# Side-Chain Swaps on a Minibinder for a Carboxymuconolactone Decarboxylase Family Protein

The target is a carboxymuconolactone decarboxylase family protein from Pseudomonadota.

Target sequence: MPRILPLDRNAPPASVAPQFAAVKGKLGMVPNLVATLGQSPVALNAYLGLAETVGAGLLSAPDRERIALAVAEANACDYCLAAHSLIGKGAGLTADEIDAARRGESVDPRGLAVVRLSRAIVADHGKLSDHDLTAARAGGLNDGEILEVLANVVLNILTNYANHIAETTVDFPAVRPLAV

Starting minibinder, the first parent sequence: DDEERRQEAIALFFNAMYLIGELALENGGSFEAFKDAIEDLKDEFIEEYPDADPEKIEEKVKFFLNQMKKRFENQ

Modelled complex:
Amino acid sequence: MPRILPLDRNAPPASVAPQFAAVKGKLGMVPNLVATLGQSPVALNAYLGLAETVGAGLLSAPDRERIALAVAEANACDYCLAAHSLIGKGAGLTADEIDAARRGESVDPRGLAVVRLSRAIVADHGKLSDHDLTAARAGGLNDGEILEVLANVVLNILTNYANHIAETTVDFPAVRPLAV
Amino acid sequence: DDEERRQEAIALFFNAMYLIGELALENGGSFEAFKDAIEDLKDEFIEEYPDADPEKIEEKVKFFLNQMKKRFENQ
């Protein structure tokens, strides 16, 4: 039972109706997260705006989903894990690649740099060691890409924390625990 | 008792298939990668809900994949 109720997506307030329509057009549905954030048009617009902006950047859709999965696992957000397991498949990640990203791992060398940097940013609250920054560069990330990883991490912290605060009902198939 | 929960899970499963398909088309993905993702999702669903008539689930997934194949061919 959520602590912040989602808006009725079939009768949204005028202040967020265009945003609900846009999300439904893109995803085929208005997820509970979006309907919950709609309680504040400012919060919803901040989320949608950041998502749109980082989606147009240098990082590929698979790498952005690797970030989302790694951050959601680090923050223990079951909602975001369920959502991004599906979105990751839509971006072309295999089940094994999804599991690897959740562990902060990747067999793709660039994906590995991306998930390790993301996990370090979360774990150390942005206070990266010189070693972590050097490793990101050695993995092929330039300064712009490093900052885009940061932007994607922040996007996912926003959604992870929103779902923790609201205890949002998961409206995607639940994900399995990671194999040991 | 569990019938309502099972029907909700079935609806979530099919909504998830649709979502993956729309995103795969938007991202310019291959039908084969999409099909593999859907088969994995189906296998996980059947394992979790073995009482949800797996033969019917298999038939609906096959129909959905055939319809999506046409959409991938038209991109």

Every structure and every binding effect described here is a computed prediction, plausible perhaps, but not a measurement.

## 1. p.Glu26Asn

Is the p.Glu26Asn variant predicted to strengthen or weaken binding to the target?

Predicted to weaken it, by a large margin. Position 26 lies on the binder's first helix, where Glu26 makes only slight contact with the target's Lys26. Asn26 makes the same slight contact. The swap removes a negative charge near a lysine, which may cost something, but the contacts do not account for so large a drop. The parent sequence stays as it was.

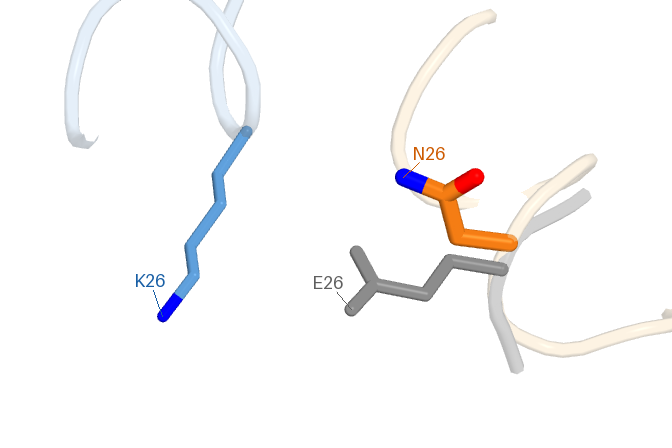
Close-up of p.Glu26Asn with the target's Lys26; the old side chain is gray, the new one orange and the target blue. Here and below, any dashes link polar atoms that lie close in one sampled model; some don't hold up in repeat predictions, and the text doesn't count them.

## 2. p.Leu12Phe with p.Asp40Gln

Any predicted binding penalty from p.Leu12Phe and p.Asp40Gln together?

Yes, a large one. In the parent sequence, Leu12 on helix 1 packs against the target's Asp171 and Pro173, while Asp40 on helix 2 grazes the target's Ala95. With both swaps the model no longer places the binder reliably, so no new contacts can be read. Phe12 is bulkier than leucine and may not suit the space, though the pair cannot be untangled. The parent sequence is kept.

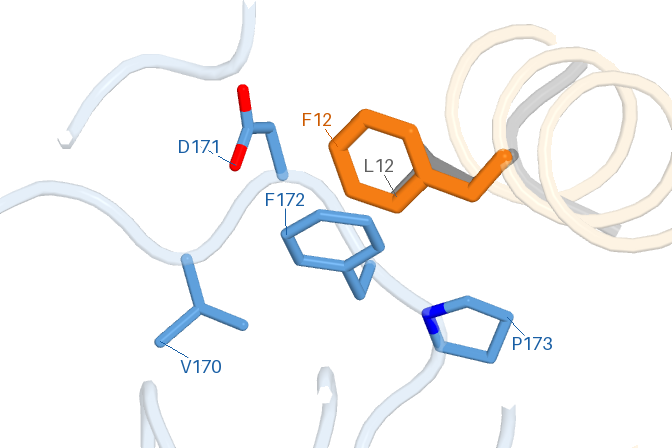
Close-up of p.Leu12Phe with the target's Val170, Asp171, Phe172 and Pro173.

## 3. p.Ala16Leu, p.Ile20Lys and p.Leu23Asn

In what direction, if any, would p.Ala16Leu, p.Ile20Lys and p.Leu23Asn move predicted binding to the target?

Downward, and far. All three positions are on helix 1. Before the swaps, Ala16 packs on the target's Leu86 and Pro173, Ile20 on its Leu86 and Lys89, and Leu23 on its Ile87 and Gly90. Afterwards the predicted placement is unreliable. Lys20 brings a positive charge towards the target's Lys89, and Asn23 replaces a greasy side chain with a polar one; either could hurt, but neither is isolated. The parent sequence is unchanged.

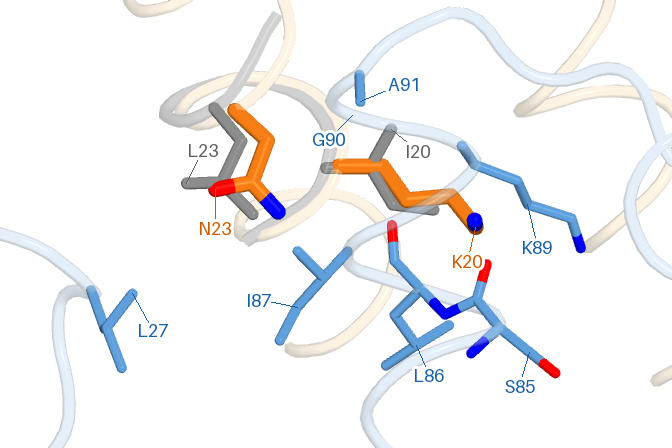
Close-up of p.Leu23Asn and p.Ile20Lys, laid onto the earlier design's pose, with the target's Leu27, Ser85, Leu86, Ile87, Lys89, Gly90 and Ala91.

## 4. p.Glu26Ile

Is p.Glu26Ile tolerated without loss of predicted affinity?

No, much of the predicted affinity is lost. Glu26 touches the target's Lys26 only lightly, yet with Ile26 the model cannot settle on a dependable complex. A likely reason is that isoleucine has no charge or polar group to offer a lysine. The parent sequence carries on without this swap.

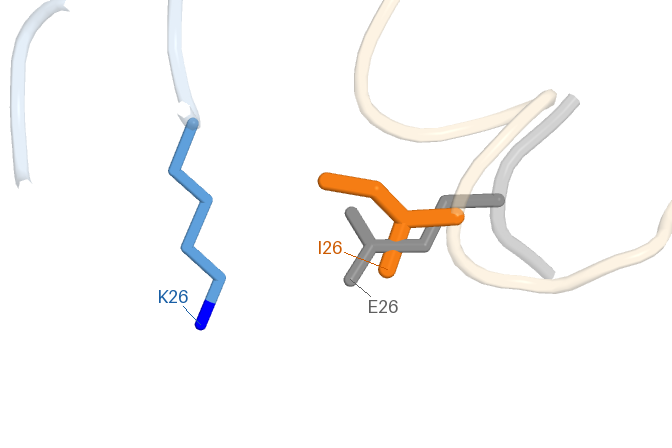
Close-up of p.Glu26Ile with the target's Lys26.

## 5. p.Ala24Tyr, p.Glu26Asp and p.Leu41Lys

Predict the outcome of p.Ala24Tyr, p.Glu26Asp and p.Leu41Lys on complex formation with the target.

Complex formation is predicted to be strongly disfavoured. In the parent sequence, the backbone of Ala24 on helix 1 hydrogen-bonds with the backbone of the target's Gly90. Glu26 lightly meets the target's Lys26, and Leu41 on helix 2 lightly meets its Leu86 and Lys89. None of these contacts can be traced in the variant, whose placement is uncertain. Tyrosine's bulk at position 24 and a lysine facing the target's Lys89 are both plausible culprits, but the swaps came together. The parent sequence stands.

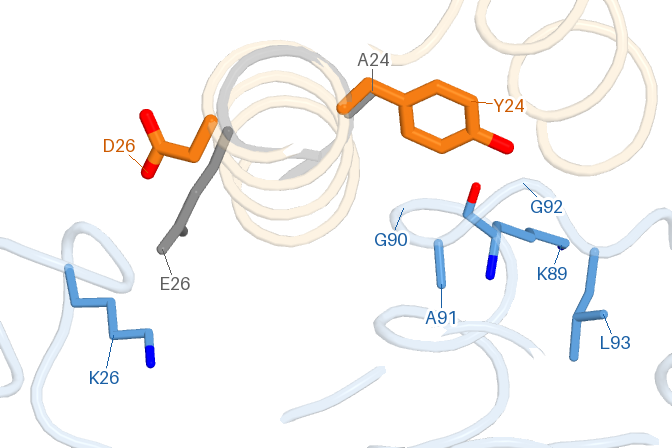
Close-up of p.Ala24Tyr and p.Glu26Asp, laid onto the earlier design's pose, with the target's Lys26, Lys89, Gly90, Ala91, Gly92 and Leu93.

## 6. p.Glu22Asn with p.Glu39Leu

Choose one label for p.Glu22Asn plus p.Glu39Leu: beneficial, detrimental or neutral.

Detrimental, strongly so by prediction. Glu22, on helix 1, lightly touches the target's Lys26; Asn22 lightly touches Lys26, Leu27 and Gly28. Position 39, on helix 2, has no steady target contact before or after. The binder's Glu44 even gains a salt bridge with the target's Lys89. The contacts therefore do not explain the result, and the parent sequence remains.

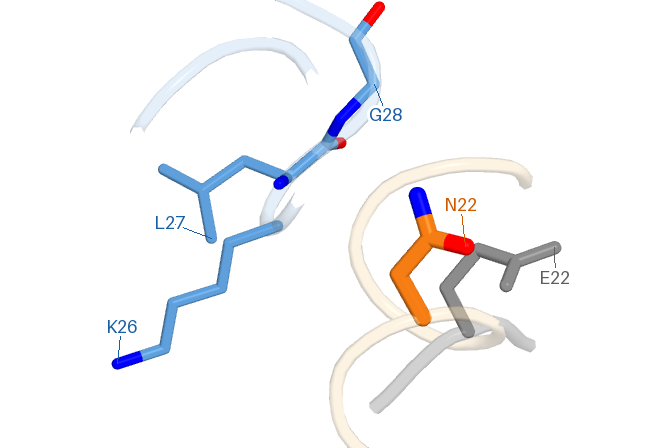
Close-up of p.Glu22Asn with the target's Lys26, Leu27 and Gly28.

## 7. p.Phe13Trp with p.Leu23Ile

Is the p.Phe13Trp, p.Leu23Ile variant predicted to strengthen or weaken binding to the target?

Predicted to strengthen it, plainly. Phe13 on helix 1 only brushes the target's Pro173, whereas Trp13 packs against it. Ile23 keeps leucine's contacts with the target's Ile87 and Gly90. Elsewhere, Leu12 adds packing on Phe172, while Asn27 loses its hydrogen bond to Gly90's backbone. Tryptophan's larger aromatic surface may help against proline, but the two swaps are not separated. Both enter the new parent sequence.

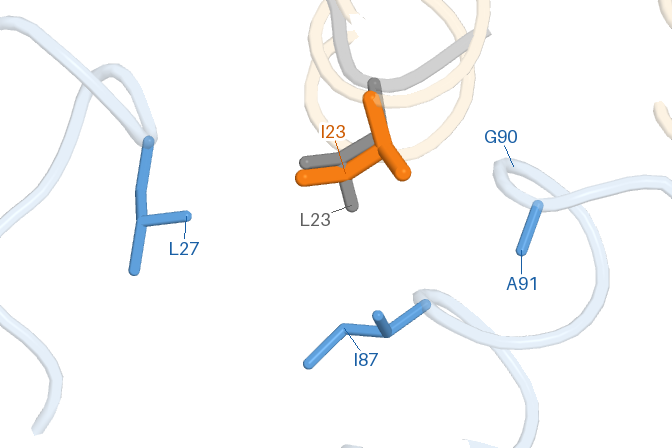
Close-up of p.Leu23Ile with the target's Leu27, Ile87, Gly90 and Ala91.

## 8. p.Trp13Tyr, p.Ala16Lys and p.Ile20Gln

Any predicted binding penalty from p.Trp13Tyr, p.Ala16Lys and p.Ile20Gln?

Yes, a large one. These helix 1 swaps alter a patch where Trp13 packs on the target's Pro173, Ala16 on its Leu86 and Pro173, and Ile20 on its Leu86 and Lys89. The variant has no trustworthy placement. A charged Lys16 beside leucine and proline is a poor chemical match and may contribute, though the swaps cannot be judged singly. The parent sequence keeps Trp13, Ala16 and Ile20.

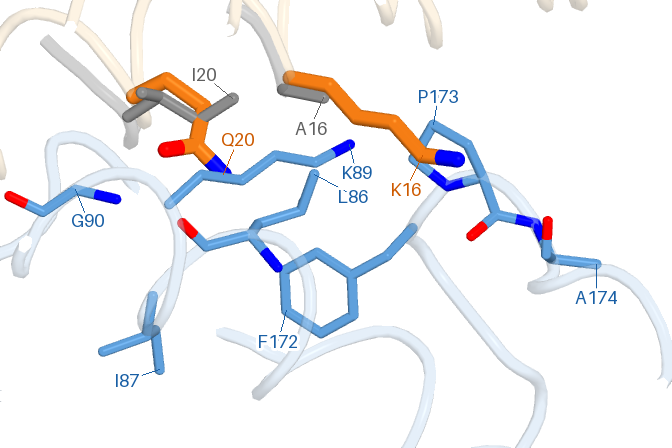
Close-up of p.Ala16Lys and p.Ile20Gln, laid onto the earlier design's pose, with the target's Leu86, Ile87, Lys89, Gly90, Phe172, Pro173 and Ala174.

## 9. p.Ile23Val, p.Asn27His and p.Leu41Tyr

In what direction, if any, would p.Ile23Val, p.Asn27His and p.Leu41Tyr move predicted binding to the target?

No clear direction; it stays about where it was. Val23 holds the same contacts with the target's Ile87 and Gly90. His27, near the end of helix 1, now packs on Ala61 and Ala91, and Tyr41 on helix 2 packs on Leu86 and Lys89 where leucine touched them lightly. Against that, Trp13 loses its packing on Pro173 and Ala37 its packing on Lys89. These gains and losses may offset each other. The parent sequence does not change.

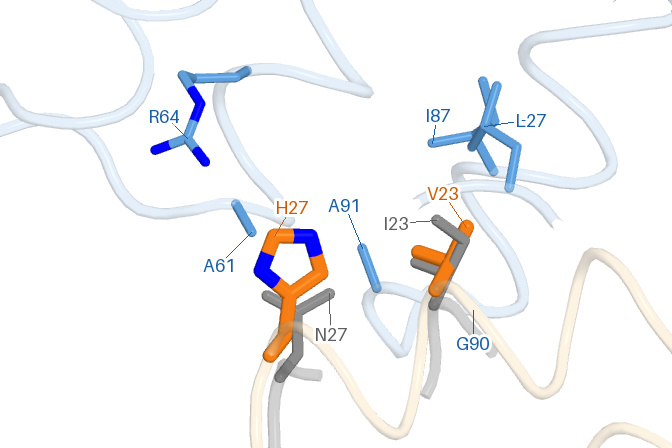
Close-up of p.Ile23Val and p.Asn27His with the target's Leu27, Ala61, Arg64, Ile87, Gly90 and Ala91.

## 10. p.Gly29Leu

Is p.Gly29Leu tolerated without loss of predicted affinity?

Yes, and predicted affinity plainly improves. Gly29 sits in the loop after helix 1 and makes no steady contact with the target. Leu29 packs on the target's Gly92, and Asn27 regains its side-chain hydrogen bond to Gly90's backbone, although Ala24 loses its packing on Gly90. The simplest inference is that a greasy side chain now covers surface that glycine left bare. This swap came alone, so the predicted gain is its own, and Leu29 joins the parent sequence.

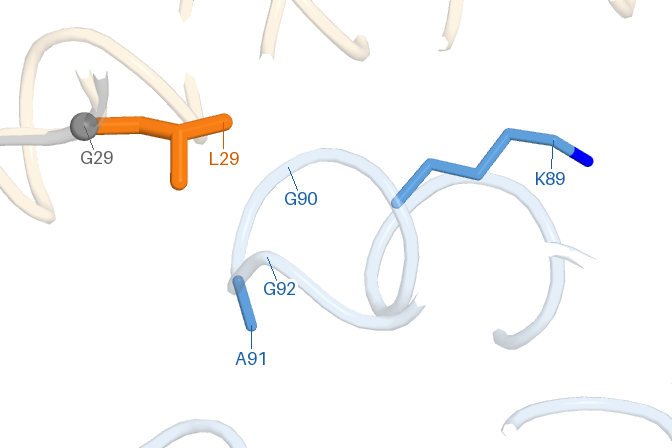
Close-up of p.Gly29Leu with the target's Lys89, Gly90, Ala91 and Gly92.

## 11. p.Ala24Met

Predict the outcome of p.Ala24Met on complex formation with the target.

Complex formation is predicted to be strongly disfavoured. Ala24 lightly touches the target's Gly90, and Met24 packs on it more fully. Yet Trp13 loses Pro173, Leu19 loses Leu86 and Leu29 loses Gly92. The larger side chain probably crowds this spot and disturbs its neighbours. The parent sequence keeps its alanine.

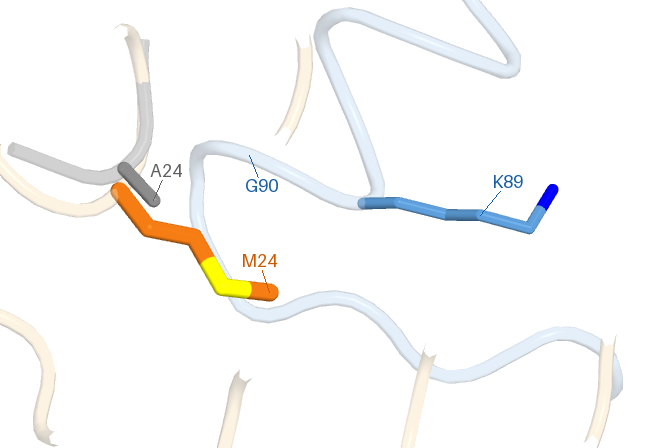
Close-up of p.Ala24Met with the target's Lys89 and Gly90.

## 12. p.Leu19Phe with p.Phe63Glu

Choose one label for p.Leu19Phe plus p.Phe63Glu: beneficial, detrimental or neutral.

Detrimental, by prediction. Leu19 on helix 1 packs on the target's Leu27, Leu86 and Phe172; Phe19 keeps these and adds Met29 and Ile87. Position 63, on helix 3, has no steady target contact either way. Trp13 loses Pro173 and Ala37 loses Lys89. Putting a charge in place of the greasy Phe63 may unsettle the binder itself, but the pair does not prove it. Neither swap is carried forward.

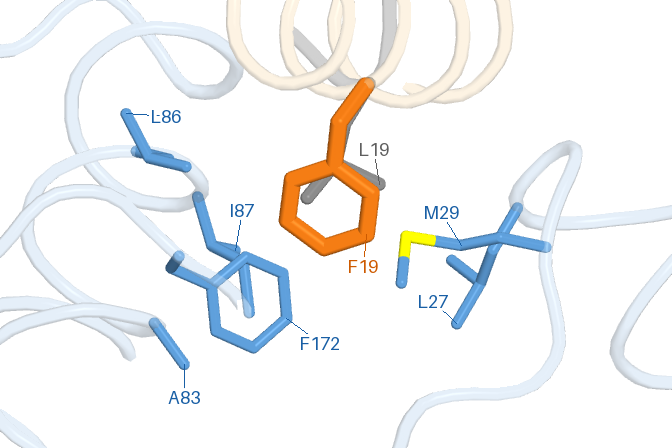
Close-up of p.Leu19Phe with the target's Leu27, Met29, Ala83, Leu86, Ile87 and Phe172.

## 13. p.Leu19Phe, p.Ile20Thr and p.Ser30Ala

Is the p.Leu19Phe, p.Ile20Thr, p.Ser30Ala variant predicted to strengthen or weaken binding to the target?

Predicted to strengthen it, plainly. Phe19 again reaches the target's Met29 and Ile87 as well as Leu27, Leu86 and Phe172. Thr20 gives up Leu86 but still packs on Lys89, and loop position 30 has no steady target contact before or after. Leu29 adds packing on Gly90, and Glu44 forms a salt bridge with Lys89. A broad aromatic ring suits this greasy pocket, which may help, though no single swap earns the credit. All three enter the parent sequence.

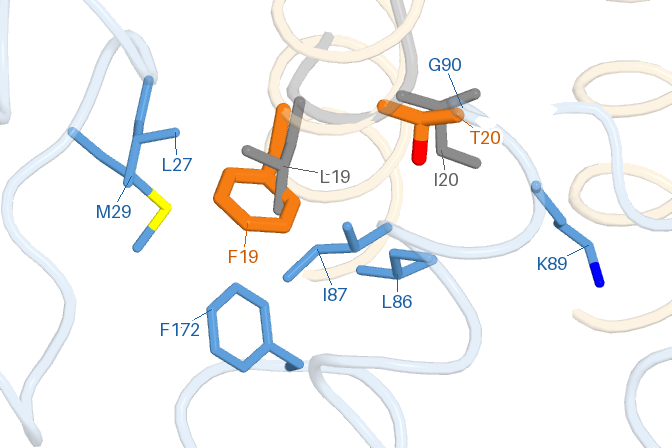
Close-up of p.Leu19Phe and p.Ile20Thr with the target's Leu27, Met29, Leu86, Ile87, Lys89, Gly90 and Phe172.

## 14. p.Asn15Gln, p.Glu22Asn and p.Glu26Asn

Any predicted binding penalty from p.Asn15Gln, p.Glu22Asn and p.Glu26Asn?

None to speak of, and no bonus either. On helix 1, Gln15 packs on the target's Met29 and its side chain hydrogen-bonds to Asp171's backbone. Asn22 keeps its packing on Leu27 and adds a hydrogen bond to that residue's backbone, and Asn26 bonds to Lys26's backbone. Polar groups give up water to make such bonds, which may be why the additions bring no predicted gain. The parent sequence stays.

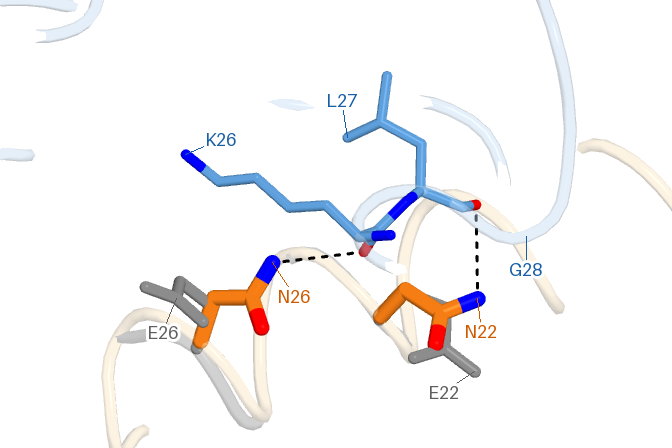
Close-up of p.Glu22Asn and p.Glu26Asn with the target's Lys26, Leu27 and Gly28.

## 15. p.Phe19Met, p.Glu26Gln and p.Leu41Ala

In what direction, if any, would p.Phe19Met, p.Glu26Gln and p.Leu41Ala move predicted binding to the target?

Downward. Met19 keeps the target's Leu27, Met29, Leu86 and Phe172 but loses Ile87. Gln26 gains a hydrogen bond to Lys26's backbone. Ala41 only grazes Lys89, where Leu41 packed on both Leu86 and Lys89, and Glu44 loses its salt bridge with Lys89. Less greasy surface at position 41 is one likely cost, but the three swaps are not separated. The parent sequence holds.

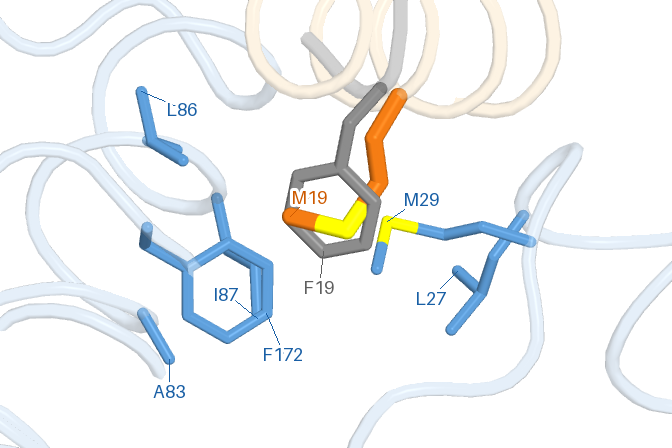
Close-up of p.Phe19Met with the target's Leu27, Met29, Ala83, Leu86, Ile87 and Phe172.

## 16. p.Leu41Phe

Is p.Leu41Phe tolerated without loss of predicted affinity?

No, some predicted affinity is lost. Leu41 on helix 2 packs on the target's Leu86 and Lys89, and Phe41 keeps both while adding Pro173. The contact pattern looks richer, so it does not explain the decline. The parent sequence retains leucine.

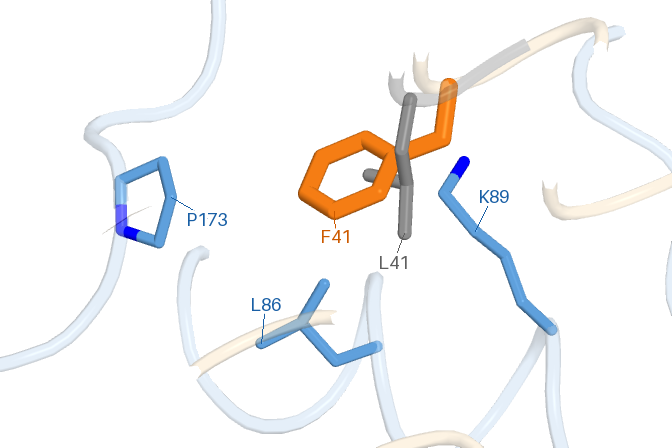
Close-up of p.Leu41Phe with the target's Leu86, Lys89 and Pro173.

## 17. p.Asn15Gln with p.Glu26Asn

Predict the outcome of p.Asn15Gln plus p.Glu26Asn on complex formation with the target.

Predicted to leave complex formation about as it was. Gln15 again packs on the target's Met29 and hydrogen-bonds to Asp171's backbone, and Asn26 again bonds to Lys26's backbone. As before, the cost of drawing polar groups out of water may cancel the benefit. The parent sequence is unchanged.

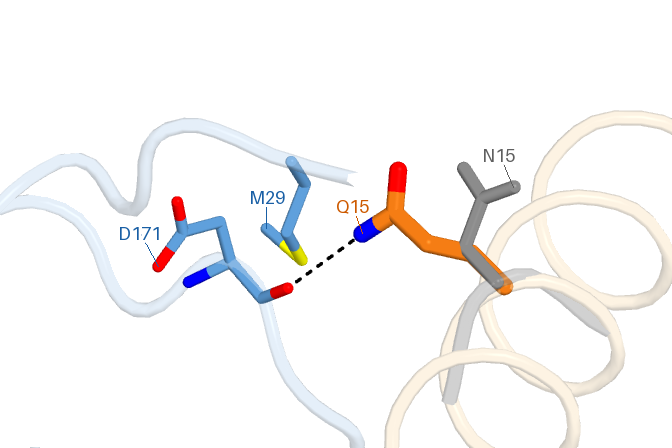
Close-up of p.Asn15Gln with the target's Met29 and Asp171.

## What this target wants from a binder

The best design overall is the variant with Phe19, Thr20 and Ala30, built on the earlier Trp13, Ile23 and Leu29. It is predicted to bind far better than the starting minibinder.

Final sequence: DDEERRQEAIALWFNAMYFTGEIALENGLAFEAFKDAIEDLKDEFIEEYPDADPEKIEEKVKFFLNQMKKRFENQ

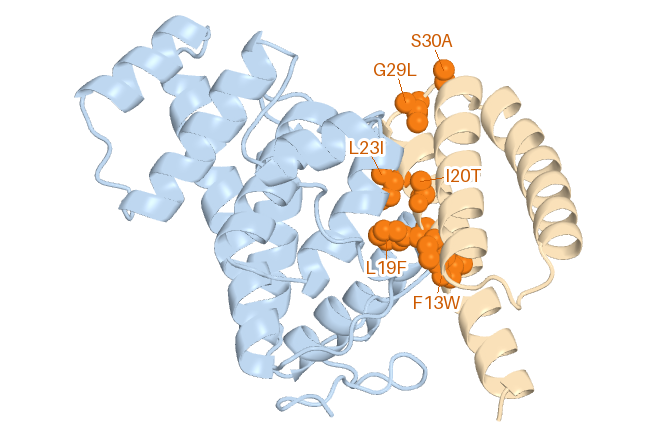
The whole final complex, with the target pale blue, the binder pale orange and the side chains that differ from the start shown as orange spheres.

The predictions favor a greasy first helix. Leu12, Trp13 and Ala16 cover the target's Pro173 and its surroundings, Phe19 fills the pocket lined by Leu27, Met29, Leu86, Ile87 and Phe172, and Ile23 rests on Ile87 and Gly90. Phe19 appears in both a better and a worse variant, so its benefit depends on its company or remains unproven. Position 23 accepts valine in a neutral combination; asparagine appears only in a failed one.

Position 24 wants to stay small: methionine alone is strongly unfavorable, and tyrosine fails in combination. Leucine at loop position 29 is the clearest single gain. At position 20, threonine sits in a favored combination, while lysine and glutamine occur only in failed ones.

On helix 2, leucine suits position 41. Phenylalanine alone is worse, alanine and lysine appear in losing combinations, and tyrosine in a neutral one. Acidic Glu44 and Glu47 suit the target's Lys89 and Arg176, where the final model shows salt bridges, though neither position was varied.

Near the target's Lys26, avoid isoleucine at position 26. Asparagine there is harmful in the starting design yet neutral alongside other swaps later, so its effect depends on context. Extra hydrogen bonds alone are no promise of tighter predicted binding.